# Reshaping a minibinder against a CDGSH domain protein

Target, an iron-binding zinc finger CDGSH type domain-containing protein from Actinomycetes: MSEQPEAAVVIKVVDNGPYQVKGPVRVVDHDNNAFDLGPGRTQLLCRCGRSARKPFCDGSHTRTGFAATDRATKPDSDDSAT

Starting minibinder, 69 residues: SNEVEDNIEAIEQMIDALVDILKKEGYDAKKAKKALKKVLEDYKKDPKKTLSEVMQELGKIVLKVIANQ

The two are predicted to dock like this:
Amino acid sequence: MSEQPEAAVVIKVVDNGPYQVKGPVRVVDHDNNAFDLGPGRTQLLCRCGRSARKPFCDGSHTRTGFAATDRATKPDSDDSAT
Amino acid sequence: SNEVEDNIEAIEQMIDALVDILKKEGYDAKKAKKALKKVLEDYKKDPKKTLSEVMQELGKIVLKVIANQ
């Protein structure tokens, strides 16, 4: 029920960088205690694994040369023949 | 929601995180904070860069501060 709305939360996978989470979320640890997110709609979560402030991004991806340009589509995978 | 407004919030959060780390590691964060905030102000005036590009600019500033100490 209501499982197919427009996404209230969007997670953008920023090239060579963090996950940018846009919208109202809670971030909880393993024991379900919530992190304090501060004001605003966007959160930056570590993707590179090198943040000193995990799970949040601290900019380490720029200092460690983290490279990732993941895409949800692969243009040549399903085009069998025309 | 507005992509530019979301990016402004992200840049602000990144600047705060970078300044905090510079302070905790014993660097003089005052000059760095000024340069980092200038990147944000330039983005507000002409928001054509991607968030990835802006974050790289912020990282270069931090690396210069670290290298000069």
């Amino acid at each position: 029920m209501s499982e197919q709305p427009e996404a209230a939360v969007v997670i953008k996978v920023v090239d060579n960088g963090p996950y940018q989470v846009k919208g109202p979320v809670r971030v909880v640890d393993h024991d379900n205690n919530a992190f304090d997110l501060g004001p605003g709609r966007t959160q930056l979560l570590c993707r590179c694994g090198r943040s000193a402030r995990k799970p949040f991004c601290d900019g380490s991806h720029t200092r460690t040369g983290f490279a990732a340009t993941d895409r949800a589509t692969k243009p040549d995978s399903d085009d069998s023949a025309t | 929601s507005n992509e530019v407004e979301d990016n402004i919030e992200a840049i602000e959060q990144m600047i705060d995180a970078l300044v905090d780390i510079l302070k905790k590691e014993g660097y003089d964060a005052k000059k760095a904070k000024k340069a980092l905030k200038k990147v944000l102000e330039d983005y507000k005036k002409d928001p054509k860069k991607t968030l990835s590009e802006v974050m790289q600019e912020l990282g270069k500033i931090v690396l210069k501060v670290i290298a000069n100490q």

The target site combined strand residues (including K12, Q20, K22, T42 and L44) with a loop around D58 and the helical H61 to R63. Binder helices 1 and 3 faced it. All structures and binding outcomes here were computed, not measured. Each mutant was compared with the reference, the best design up to that point. Residues belong to the binder unless marked as the target's.

## Helix 1 and the target's strands

A10->M/L63->N replaced an alanine resting on target L44 and a leucine against target R63. Grafting the pair onto the starting design greatly loosened its predicted grip. No reliable binding pose emerged, so contacts could not show which mutation was responsible.

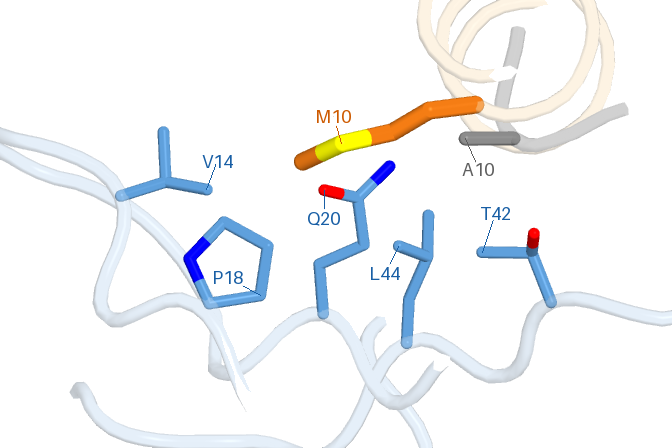
A10->M beside target Q20, T42 and L44, with the old side chain gray, the new one orange and target residues blue. Throughout, dashed lines are the polar contacts of just the one model drawn; the text goes by what most predictions agree on, which may be fewer bonds.

N7->L changed an asparagine that only grazed target Q20. Once it was in the sequence, predicted affinity was far lower. The binder could not be placed with confidence, leaving the cause unclear.

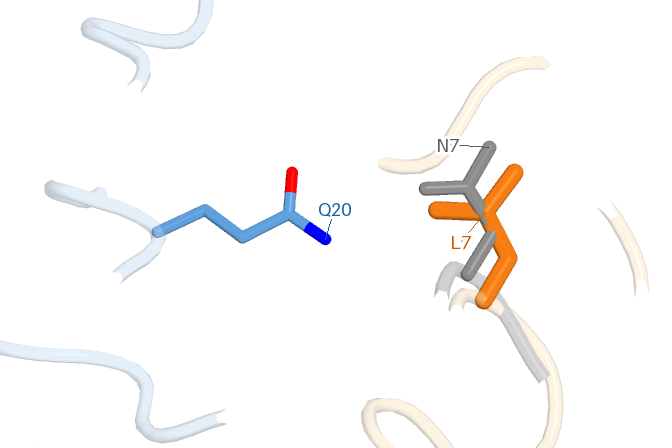
N7->L beside target Q20.

E3->D shortened a glutamate that formed salt bridges with target K12 and K22. By the model's reckoning, this mutant bound about as well as the reference, and it was not kept. Aspartate still paired with target K22, which may have sufficed.

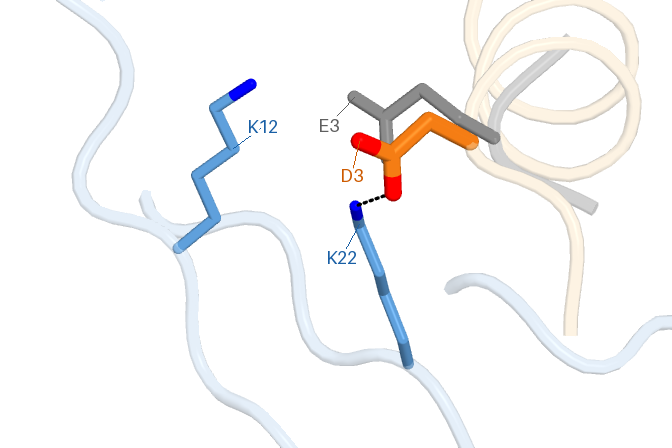
E3->D with target K12 and K22.

## Around target R63 and T42

I21->V/I66->K altered isoleucines that lay against target D58 and brushed target R63, respectively. Adding both greatly tightened the modelled grip, and this mutant became the reference. V21 made only light contact, K66 sat near the like charge of target R63, A17 settled against target D58, and Q56 left target T62. These shifts did not readily explain the gain, and neither mutation could be credited alone.

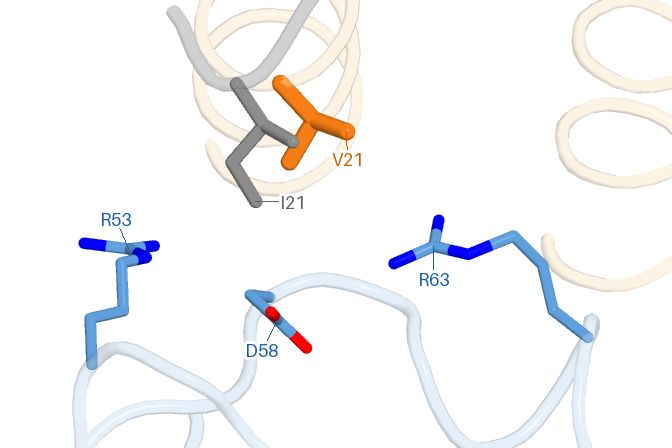
I21->V among target R53, D58 and R63.

E9->L/A10->K removed a glutamate hydrogen-bonded to the backbone of target R41 and T42, along with the alanine on target L44. With both in place, computed affinity fell sharply. No dependable pose was found; lost hydrogen bonds or a crowded lysine could have been the cause.

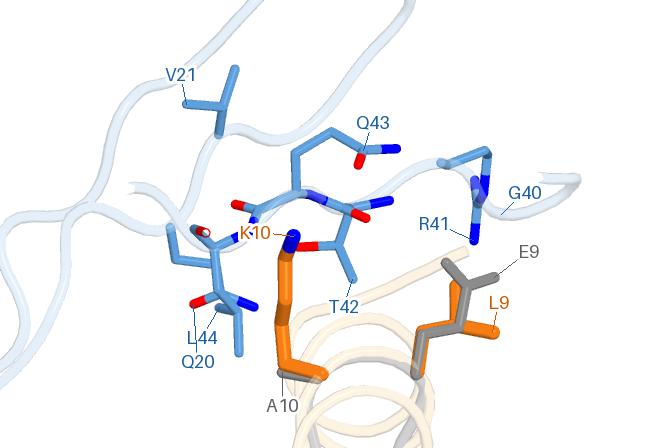
E9->L/A10->K laid onto the earlier design's pose, near target R41, T42 and L44.

Q13->I/L36->M replaced a glutamine hydrogen-bonded to the backbone of target T42 and a helix 2 leucine with no lasting target contact. The model judged this a stronger binder, and it became the reference. I13 lay across target T42 and L44, while M36 stayed off the interface. D6 traded a salt bridge with target R41 for one with target K22, and E9 gained a hydrogen bond to target T42. A branched hydrophobic side chain plausibly suited this strand surface, although I13 was never tested alone.

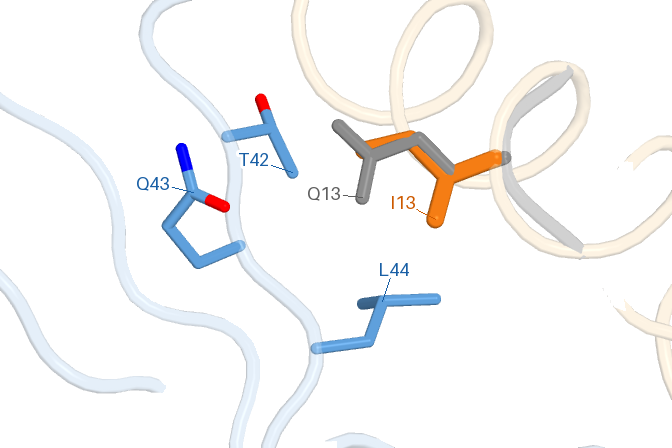
Q13->I with target T42, Q43 and L44.

D6->E/Q56->Y lengthened an aspartate paired with target K22 and replaced a glutamine that, in this reference, leaned on target T62. Grafting them in weakened the predicted hold severely. E6 preserved the old contacts, but Y56 only skimmed target T62 and E9 lost its packing on target T42. Either larger side chain may have disturbed the fit.

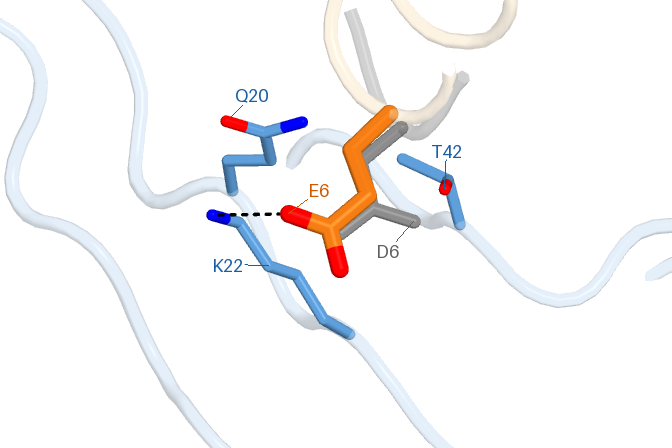
D6->E with target Q20, K22 and T42.

S1->D/V21->Y changed a serine with no stable target contact and a valine lightly touching target D58 and R63. With these installed, expected affinity was about the same, and the reference stayed. Y21 rested on target R63 and M14 reached target H61, a reminder that added contacts need not bring a gain.

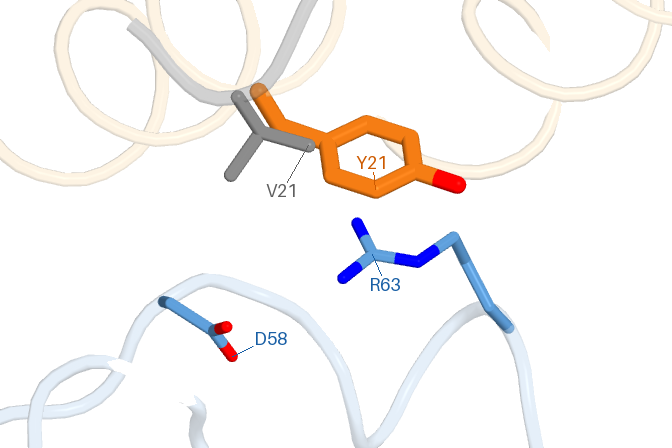
V21->Y beside target D58 and R63.

L18->Q made polar a leucine that grazed target D58, G59 and R63. By the model's reckoning, the mutant was a stronger binder, and it was carried forward as the reference. Q18 nestled against target G59 and hydrogen-bonded to target R63. An amide probably suited this charged edge better than a hydrocarbon did.

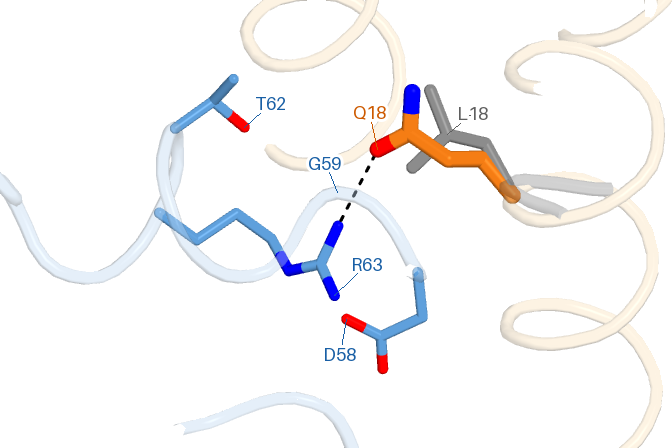
L18->Q among target D58, G59, T62 and R63.

## Along the face of helix 1

E3->L/Q56->A removed the acid bridging target K12 and K22 and trimmed the glutamine on target T62. Introducing the pair greatly loosened the computed grip. Both new residues made only faint contact, and Q18 lost its hydrogen bond to target R63. Leucine cannot form salt bridges, a likely cost, though its effect was not isolated.

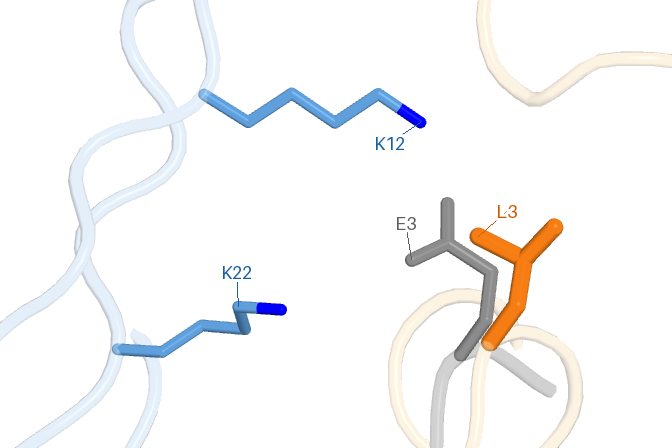
E3->L with target K12 and K22.

A10->V enlarged the alanine sitting on target L44. Once valine was there, predicted affinity was far lower. V10 touched target Q20 as well, but E3 lost its salt bridges and E9 its bond to the backbone of target T42. Even modest extra bulk seemed to displace helix 1.

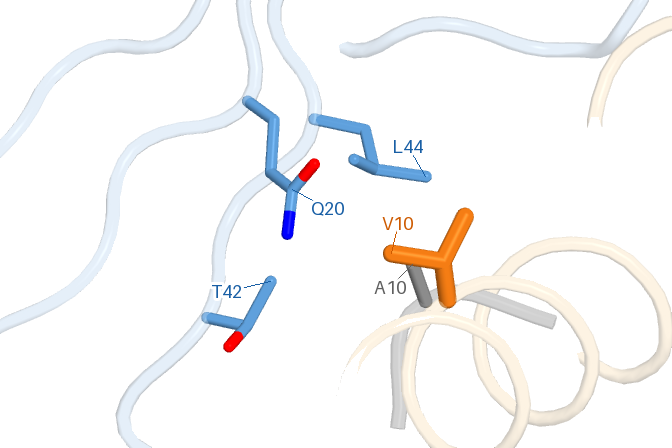
A10->V among target Q20, T42 and L44.

E9->D/A17->D shortened the glutamate bonded to target T42 and charged an alanine that skimmed target R53, C57 and D58. The model rated this a much weaker binder. D17 formed a salt bridge with target R53, but D9 lost the hydrogen bonds and I13 slipped off target L44. Aspartate may have been too short at position 9.

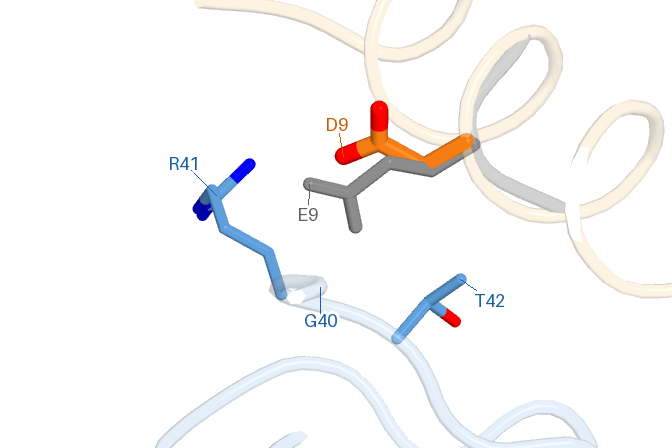
E9->D with target G40, R41 and T42.

A17->Y placed an aromatic ring at that same lightly engaged alanine. Grafting it onto the reference loosened the predicted grip. Y17 pressed on target R53 and D58, while I13 lost target L44 and Q18 its bond to target R63. The ring apparently gained contacts at its neighbors' expense.

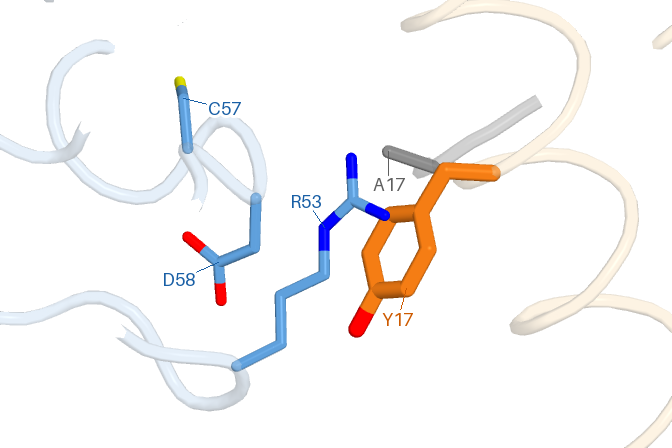
A17->Y with target R53, C57 and D58.

E9->K/Q18->K put lysines in place of residues hydrogen-bonded to target T42 and R63, respectively. With both present, modelled affinity dropped steeply. K9 scarcely reached target T42, K18 bonded to target T62 and the target G59 backbone, and L63 came away from target R63. Positive charges were probably unwelcome near the target's arginines.

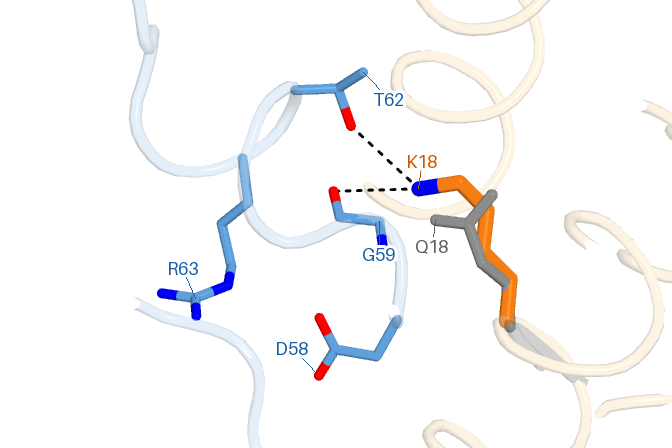
Q18->K among target D58, G59, T62 and R63.

## The strand surface around target Q20

D6->L/L51->M replaced the aspartate paired with target K22 and a leucine brushing target V14 and Q20. By the model's estimate, this mutant bound more weakly. L6 lay against target K22 and R41 without a salt bridge, M51 remained marginal, and E9 swung from target T42 to R41. Either mutation could have contributed.

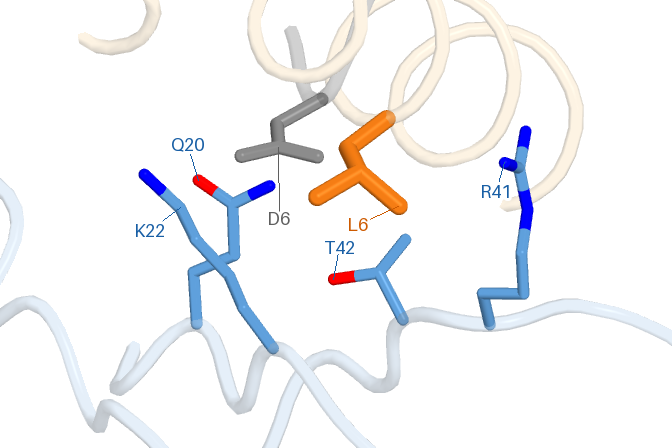
D6->L with target Q20, K22, R41 and T42.

A10->Q gave the alanine on target L44 a longer, polar side chain. Adding it slackened the computed grip greatly. Q10 contacted target Q20 and L44, but E3 lost its salt bridges, as with valine. The parallel suggested that size mattered more than polarity here.

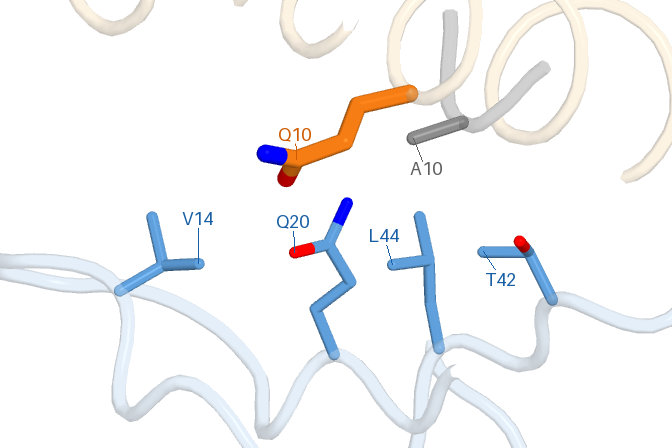
A10->Q among target V14, Q20, T42 and L44.

D6->W/N7->Y substituted aromatics for the aspartate on target K22 and the asparagine grazing target Q20. Once both were in, expected affinity was much lower. W6 spread over target K22, R41 and T42, and Y7 hydrogen-bonded to target K12. These gains probably could not offset losing the position 6 salt bridge and E9's hold on target T42.

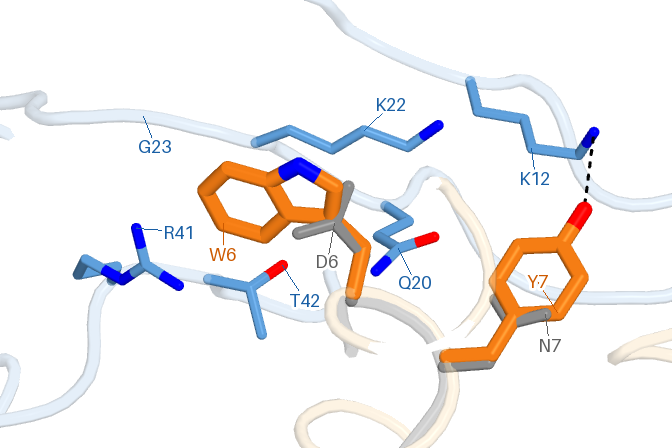
D6->W/N7->Y with target K12, Q20, K22, R41 and T42.

E9->D/I13->P altered the glutamate bonded to target T42 and the isoleucine covering target T42 and L44. The model reckoned this a far weaker binder. D9 hardly reached the target, and P13 made no consistent contact. Proline, lacking a backbone amide hydrogen, may also have distorted helix 1.

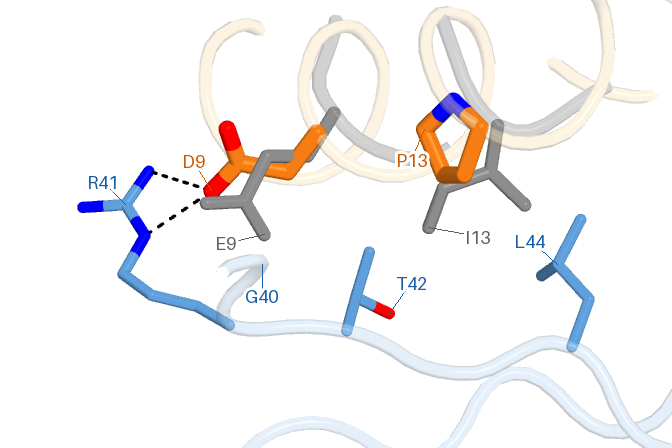
E9->D/I13->P with target G40, R41, T42 and L44.

L51->M, now alone, changed the leucine lightly touching target V14 and Q20. Grafting it in weakened the predicted hold. M51 met target V14 more closely, but E3, E9 and Q18 each lost a polar contact, perhaps because the longer side chain shifted the binder. This mutation could therefore have accounted for the earlier D6->L/L51->M result.

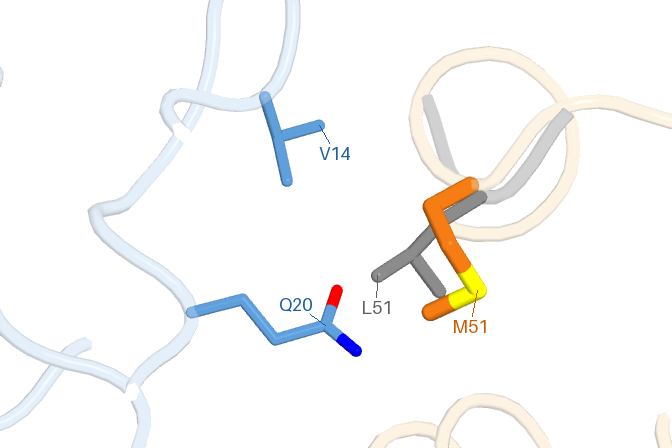
L51->M beside target V14 and Q20.

## The whole interface

The best design carried Q13->I/L18->Q/I21->V/L36->M/I66->K. It was predicted to bind far better than the start, with a confidently modelled interface.

Final sequence: SNEVEDNIEAIEIMIDAQVDVLKKEGYDAKKAKKAMKKVLEDYKKDPKKTLSEVMQELGKIVLKVKANQ

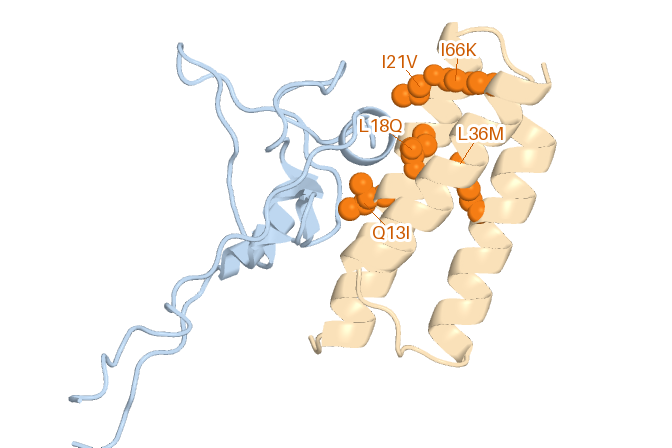
The final complex, with the target pale blue, the binder pale orange and side chains that differ from the start as orange spheres.

The predictions favored acidic residues early in helix 1: E3 and D6 facing the target's lysines, and E9 long enough to hydrogen-bond to target T42. They preferred small alanines at 10 and 17, hydrophobic I13 over target T42 and L44, and neutral, polar Q18 beside target R63. The evidence for positions 6, 9 and 13 came only from paired mutations, as did the large gain from V21 with K66. Hydrophobic M14, M55 and L63 and polar S52 and Q56 completed the modelled interface.

The predictions disfavored extra bulk at 10 or 17, leucine at 7 and methionine at 51, along with mutants that removed the acids or put proline in helix 1. Above all, they favored preserving the polar contacts along that helix, since new packing repeatedly failed to make up for their loss.